# Mutating a minibinder against acyl carrier protein

The target was acyl carrier protein from Psychromonadaceae, a small, acidic protein of the kind that carries growing chains during fatty acid synthesis. The site lay across short helices and adjoining loops, where carboxylates surrounded a patch of nonpolar side chains.

Target sequence: MDSLELKTLILEELNNIAPEIEPHEVPDDQDMRDALELDSMDFLNLVTAVSKRTQAAIPEADYPKVLTVNGMVEYLLNVLN

Starting binder, 91 residues: RRRRIFSEEKLRKLLRIIAKLAMTSADLFEFMAGDLIEQIERNPGKAEFVIEILRKFIEEIKQEKDEERRERALKLARELYRRLREIKRRQ

Modelled complex:
Amino acid sequence: MDSLELKTLILEELNNIAPEIEPHEVPDDQDMRDALELDSMDFLNLVTAVSKRTQAAIPEADYPKVLTVNGMVEYLLNVLN
Amino acid sequence: RRRRIFSEEKLRKLLRIIAKLAMTSADLFEFMAGDLIEQIERNPGKAEFVIEILRKFIEEIKQEKDEERRERALKLARELYRRLREIKRRQ
Repeated sequence: MDSLELKTLILEELNNIAPEIEPHEVPDDQDMRDALELDSMDFLNLVTAVSKRTQAAIPEADYPKVLTVNGMVEYLLNVLN
Repeated sequence: RRRRIFSEEKLRKLLRIIAKLAMTSADLFEFMAGDLIEQIERNPGKAEFVIEILRKFIEEIKQEKDEERRERALKLARELYRRLREIKRRQ
């Protein structure tokens, strides 16, 4: 999967978690928890869903690396490639 | 969304992640511990359930071989334990 496909996947899961979030309005380099007002379960659901769809493990120790959309894309590219 | 009350299953899952973050990320620990505290403040009857689970995770943290990681995680976990007991005490 390339970065555009991964970003699309992440935005789809964000919309599933919070349907009021417009995908085109999601900032790429801001902490998603702050920018989108996600609580802990929203963040956990996102990471879990993305990990499952990509079949890429995201251990809790690596959560600091996936707080932004771009950070998550870069993390996943590194794990999958 | 802030009105959402977590089930016991979700509280256990959240607490397990909090315990692991205690050893790896103080920032994320505080974020998730804060949400846990808010959940228990809204539903103090669940305080004992969460306290017993946290007690078990503290015992697991004591088994961590890396001294610096262990001591940092214990400090964070014990502070969360204290805050939860305070909520229970006011119940």

At the start, the binder's arginine-rich N-terminal loop met target Glu20, Asp39 and Asp42. Its first helix ran past target Met41, Leu44, Glu60 and Ala61, and its second covered the surface around target Arg33, Ser40, Tyr63 and Pro64. Each candidate was made from the current lead, the best design up to that point, and compared with it. However plausible they seem, all structures and binding effects here were computed, not measured.

## K10R+L28I+D35Y

The candidate K10R+L28I+D35Y ranked far lower than the starting design. It could not be placed reliably on the target. Binder Lys10 had touched target Met41, Leu28 had rested on target Tyr63 and Pro64, and Asp35 had hydrogen-bonded to target Ser40. A bulky tyrosine may have disrupted those bonds, but no mutation was tested alone.

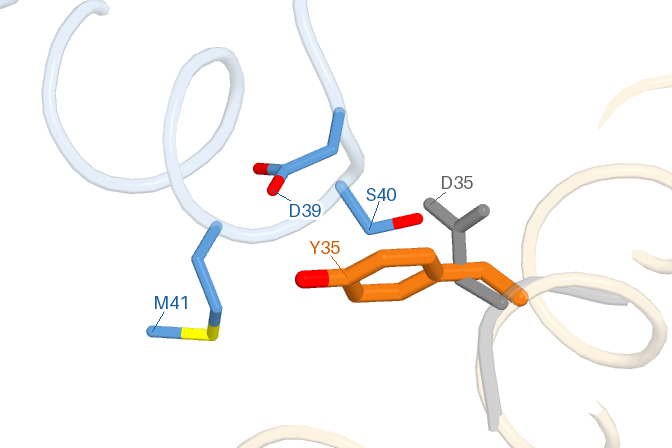
D35Y near target Asp39, Ser40 and Met41, with the variant laid onto the earlier pose, the old side chain gray, the new one orange and target residues blue. Only one of the repeated predictions is pictured each time, with dashes for its possible hydrogen bonds; the text goes by what most predictions agree on, which may be fewer bonds.

## R1S+D27E+V50A

R1S+D27E+V50A gave a poorer predicted binder. Binder Arg1 had formed salt bridges with target Glu20 and Asp42, whereas serine only grazed target Asp39 and Asp42. Binder Glu27 kept the bridge to target Arg33, and position 50, in the third helix, stayed off the interface. Lost charge pairing or altered packing within the binder could have contributed.

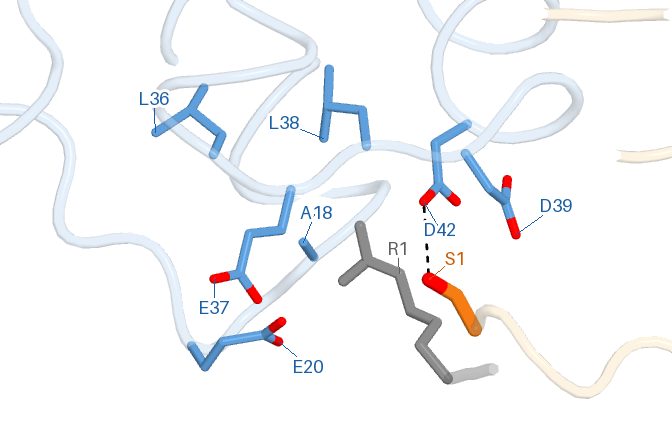
R1S with target Glu20, Asp39, Asp42 and their neighbors.

## K20S+L21E+F31A

Together, K20S+L21E+F31A were computed to be highly unfavorable, and no dependable complex emerged. The binder lost the lysine that paired with target Glu60 and the ring that covered target Arg33, Asp39 and Ser40. It also gained a negative charge near that same Glu60. Any of these could have mattered.

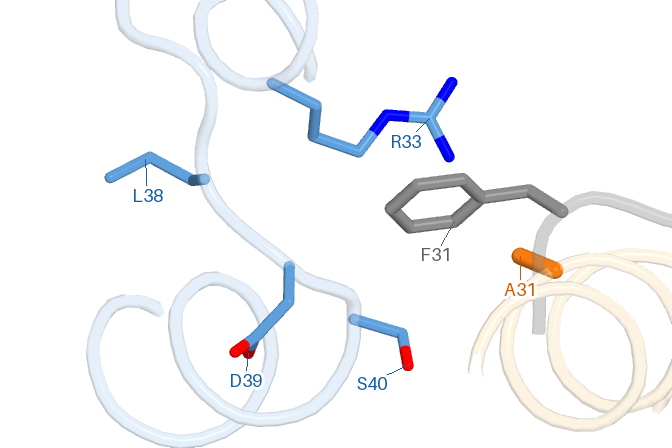
F31A beside target Arg33, Leu38, Asp39 and Ser40.

## R16K

R16K left the ranking essentially unchanged and was not kept. Neither side chain at this first-helix position made lasting contact with the target, and the exchange preserved the positive charge.

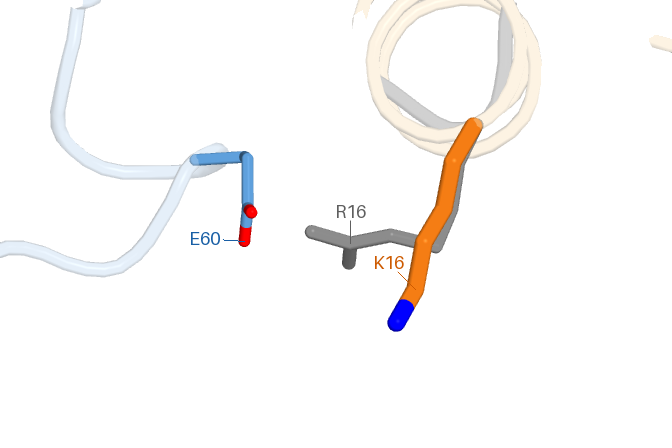
R16K shown with target Glu60.

## L14N

L14N was expected to hurt binding severely. Binder Leu14 had only brushed target Ser40 and Leu44, so its contacts did not explain why the candidate lacked a reliable placement. Perhaps the leucine supported the binder's own helical packing, a job poorly suited to polar asparagine.

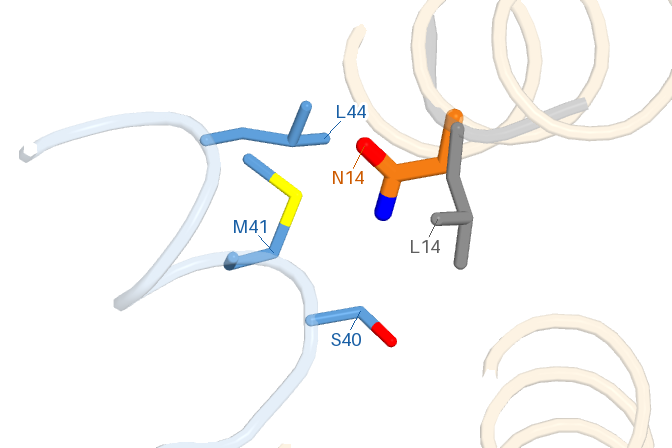
L14N laid onto the earlier pose, near target Ser40, Met41 and Leu44.

## F6W+K20L+L28A

With F6W+K20L+L28A, the candidate was a much poorer predicted binder. Its position on the target became uncertain. The mutations enlarged the ring that had lain on target Met41, removed the charge paired with target Glu60, and shortened the side chain against target Tyr63 and Pro64. This comparison could not separate their effects.

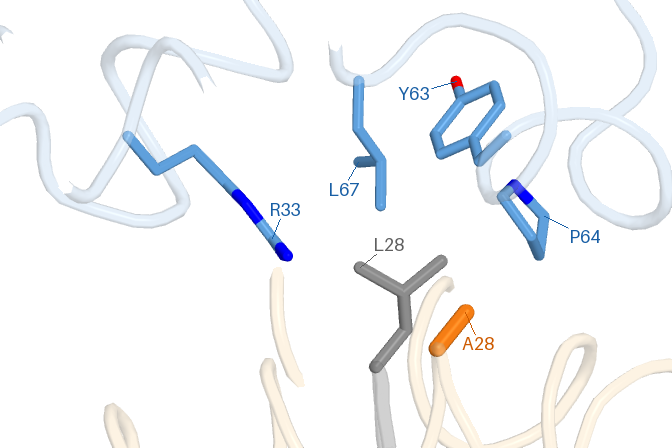
L28A amid target Arg33, Tyr63, Pro64 and Leu67.

## K20Q

On its own, K20Q ranked lower. Binder Lys20 had lain against target Glu60 and formed a salt bridge with it, while neutral glutamine hardly reached it, suggesting that the charge pair was useful. Elsewhere, binder Arg4 lost its bridges to target Asp39 and Asp42, and binder Leu28 gained contact with target Leu67.

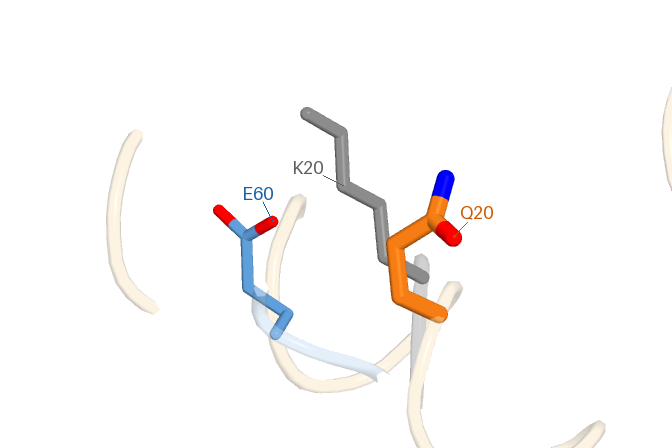
K20Q next to target Glu60.

## F31Y

F31Y was computed to be unfavorable. The tyrosine still lay against target Arg33 and Ser40 and added hydrogen bonds to the backbone of target Leu38 and Asp39. However, its packing on Asp39 disappeared, as did the bridge from binder Asp27 to target Arg33. A hydroxyl must shed water to enter an interface, and the new bonds may not have repaid these costs.

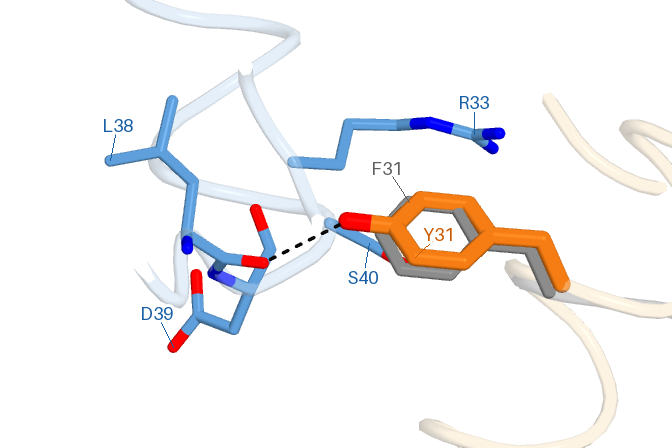
F31Y with target Arg33, Leu38, Asp39 and Ser40.

## L28A

L28A alone ranked far lower and yielded no trustworthy complex. Alanine was probably too short to fill the space that binder Leu28 had occupied against the rings of target Tyr63 and Pro64. This mutation could have sufficed to sink F6W+K20L+L28A, although that did not clear the other two.

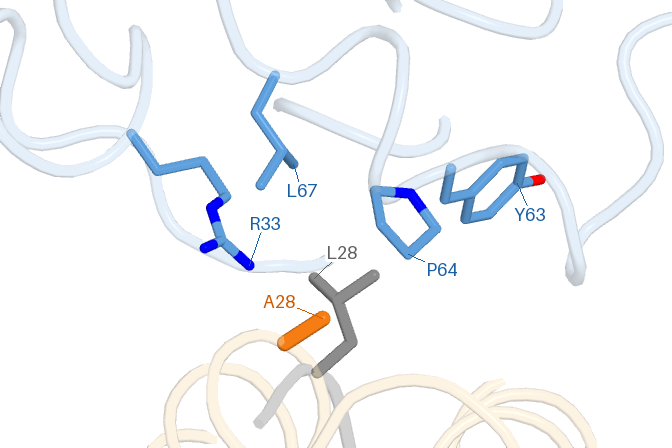
L28A facing target Tyr63 and Pro64, with Arg33 and Leu67 nearby.

## F31W

F31W produced a better predicted binder and replaced the starting design as the current lead. Tryptophan retained the contacts with target Arg33, Asp39 and Ser40 and also reached target Phe43. Read alongside F31Y, this suggested that the position rewarded a broader aromatic surface more than an added hydroxyl.

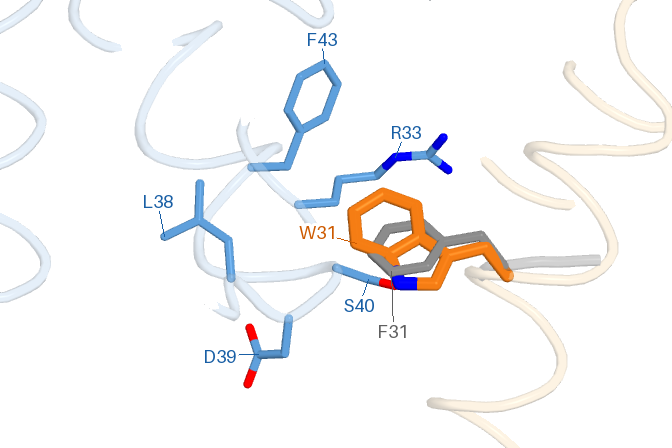
F31W among target Arg33, Asp39, Ser40 and Phe43.

## M32D

M32D was computed to be strongly unfavorable, leaving no credible bound arrangement. In the current lead, binder Met32 nestled against target Ser40, Leu44 and Tyr63. Aspartate probably supplied too little nonpolar surface there and introduced a charge that was costly to bury.

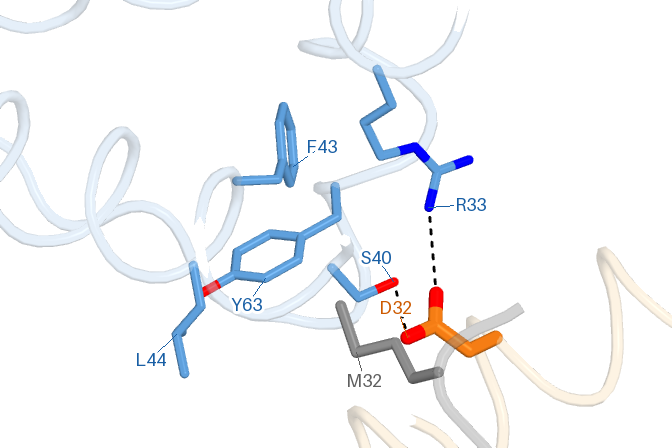
M32D near target Ser40, Phe43, Leu44 and Tyr63.

## T24I

T24I was expected to help, and it joined F31W in the current lead. Binder Thr24 had touched only target Ala61, while isoleucine also reached target Glu60 and Pro64. Exchanging a hydroxyl for more hydrocarbon plausibly improved the fit. The gain came even though binder Arg4 lost its bridges to target Asp39 and Asp42.

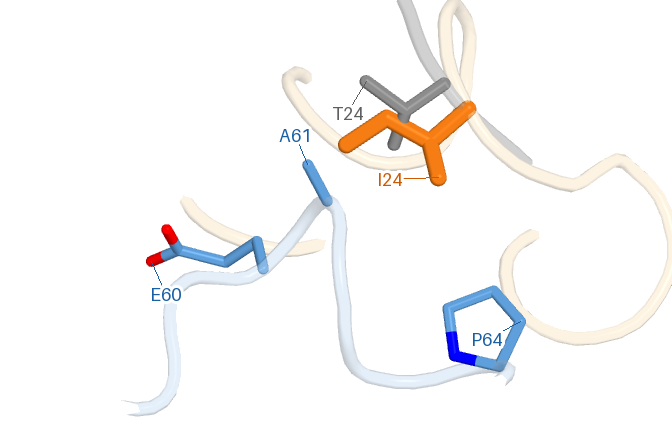
T24I against target Glu60, Ala61 and Pro64.

## K10E

K10E was computed to be about neutral and was not carried forward. Glutamate leaned on target Met41 as lysine had, and binder Arg3 picked up contact with target Asp39. The Met41 contact apparently did not depend on the sign of the charge.

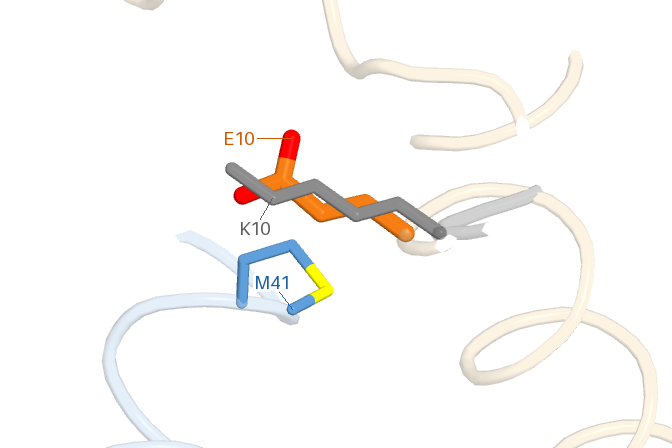
K10E beside target Met41.

## R1M

The R1M candidate ranked about level with the current lead, which stayed in place. Binder position 1 traded a salt bridge with target Glu20 for packing against target Asp39. Meanwhile, binder Arg4 regained its bridges to target Asp39 and Asp42, possibly compensating.

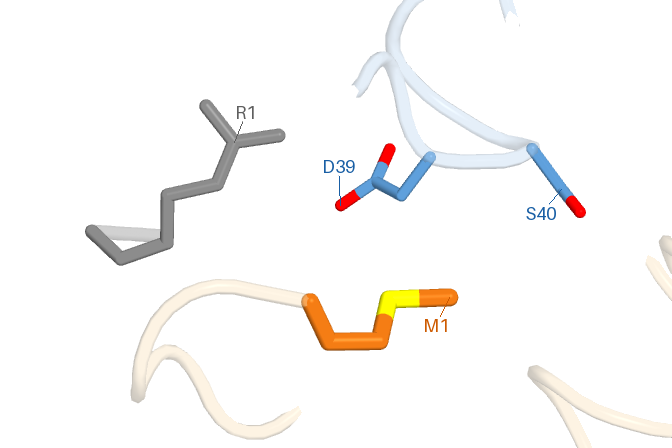
R1M near target Asp39 and Ser40, with the old binder laid onto the new pose.

## R2P

R2P was expected neither to help nor to hurt, and it was set aside. Binder Arg2 had hydrogen-bonded to the backbone of target Ile17 and paired with target Asp42, whereas proline made no persistent contact. Those interactions seemed dispensable, as can happen in a flexible terminus.

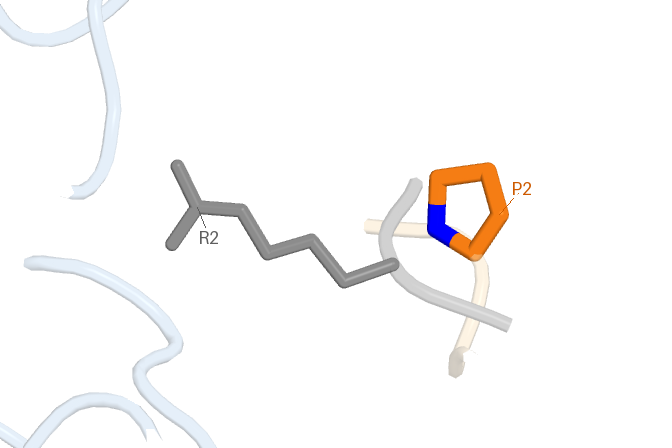
R2P with the old binder laid onto the new pose and no target residue close enough to draw.

## D35N

D35N made a poorer predicted binder. Asparagine preserved both the packing and the hydrogen bonds to the side chain and backbone of target Ser40, so local contacts did not explain the drop. A charged carboxylate may have accepted those bonds more strongly than an amide. Farther away, binder Leu28 lost contact with target Leu67, and binder Arg4 recovered its bridges to target Asp39 and Asp42.

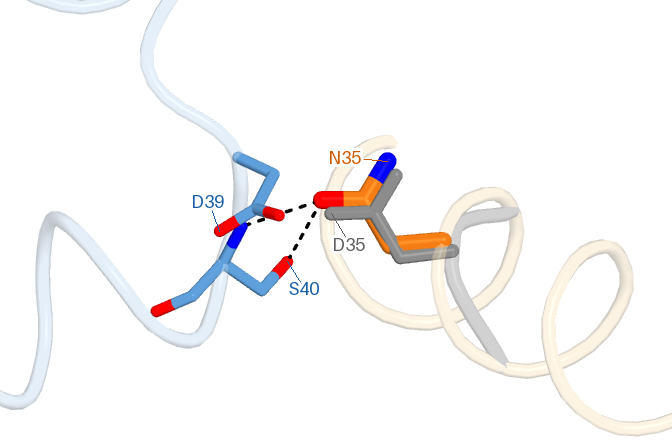
D35N alongside target Asp39 and Ser40.

## M32R

M32R ranked far lower, with no convincing placement on the target. Arginine had ample length to replace methionine against target Ser40 and Leu44, but it ended in a bulky, charged group. Since aspartate had also fared badly, the position appeared to reject charge of either sign.

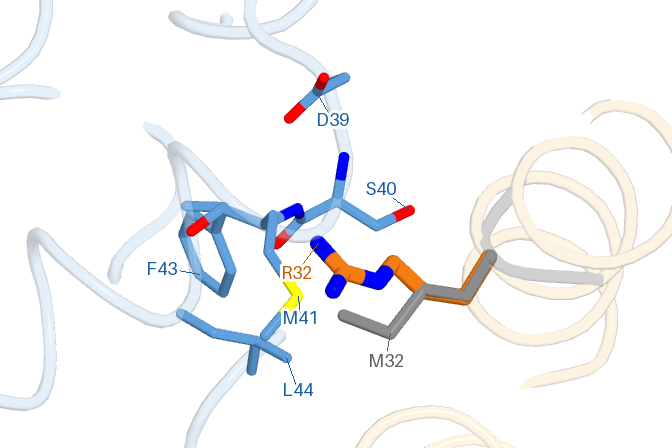
M32R laid onto the earlier pose, near target Ser40, Phe43 and Leu44.

## R2K+R3N+I17S

The combination R2K+R3N+I17S ranked higher and became the current lead. Binder Ser17 kept isoleucine's contacts with target Leu44 and Glu60 and added a hydrogen bond to that glutamate, a natural partner for a hydroxyl. Binder Lys2 paired with target Glu37 in place of arginine's contacts with target Ile17 and Asp42, while position 3 remained unengaged.

Binder Arg4 also regained its bridges to target Asp39 and Asp42 and settled against target Met41. The benefit could have come from the helix, the loop or both.

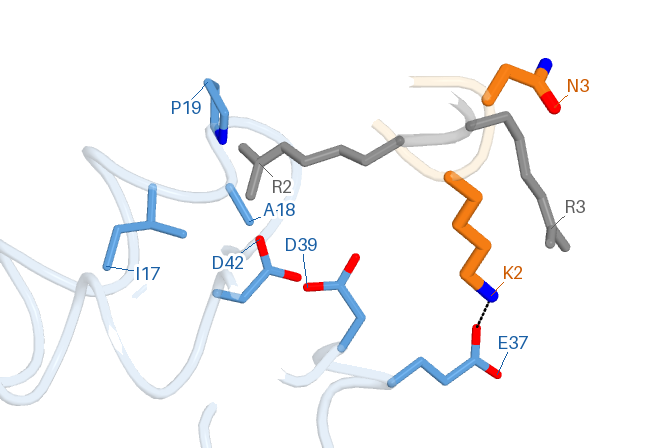
R2K+R3N with target Ile17, Glu37, Asp39 and Asp42.

## I24L+M32Q+D35L

I24L+M32Q+D35L was expected to hurt greatly, and its bound structure could not be predicted with confidence. It changed the branching beside target Ala61 and Pro64, put a polar amide where methionine had met target Leu44 and Tyr63, and removed the carboxylate bonded to target Ser40. Earlier results made binder positions 32 and 35 reasonable suspects, but the blame could not be divided.

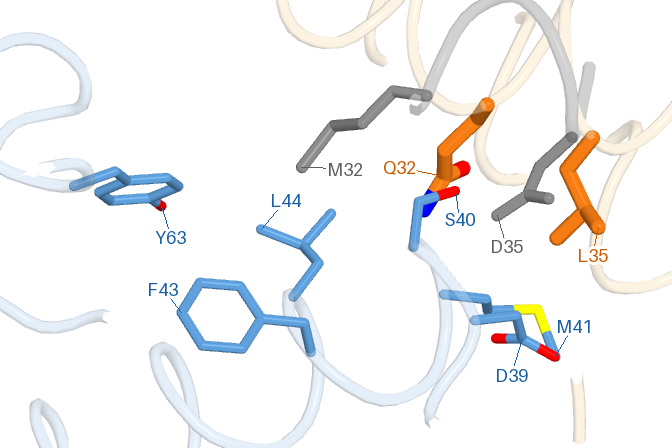
M32Q+D35L near target Ser40, Phe43, Leu44 and Tyr63.

## What the target wants from a binder

The best design carried R2K+R3N+I17S+T24I+F31W. It ranked far higher than the start, and its interface was predicted with confidence.

Final sequence: RKNRIFSEEKLRKLLRSIAKLAMISADLFEWMAGDLIEQIERNPGKAEFVIEILRKFIEEIKQEKDEERRERALKLARELYRRLREIKRRQ

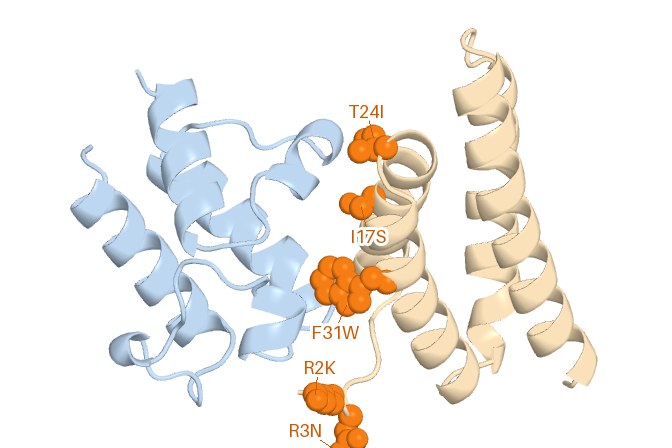
The whole final complex, with the target pale blue, the binder pale orange and side chains that differ from the start as orange spheres.

The predictions favored a nonpolar center on the binder: tryptophan at 31 reaching target Phe43, methionine at 32 against target Leu44 and Tyr63, leucine at 28 on target Tyr63, Pro64 and Leu67, and isoleucine at 24 over target Ala61 and Pro64. Around it, they favored aspartate at 35 bonded to target Ser40 and lysine at 20 paired with target Glu60. Serine at 17 also met that glutamate, although it was tested only in combination. The binder's basic N-terminal loop complemented the target's acidic residues, but its individual salt bridges came and went without tracking the ranking.

The changes to avoid, by these predictions, were a charge at binder position 32, a shortened side chain at 28, tyrosine at 31, and loss of charge at 20 or 35. They also favored keeping binder Leu14 over a polar asparagine, despite how lightly it touched the target.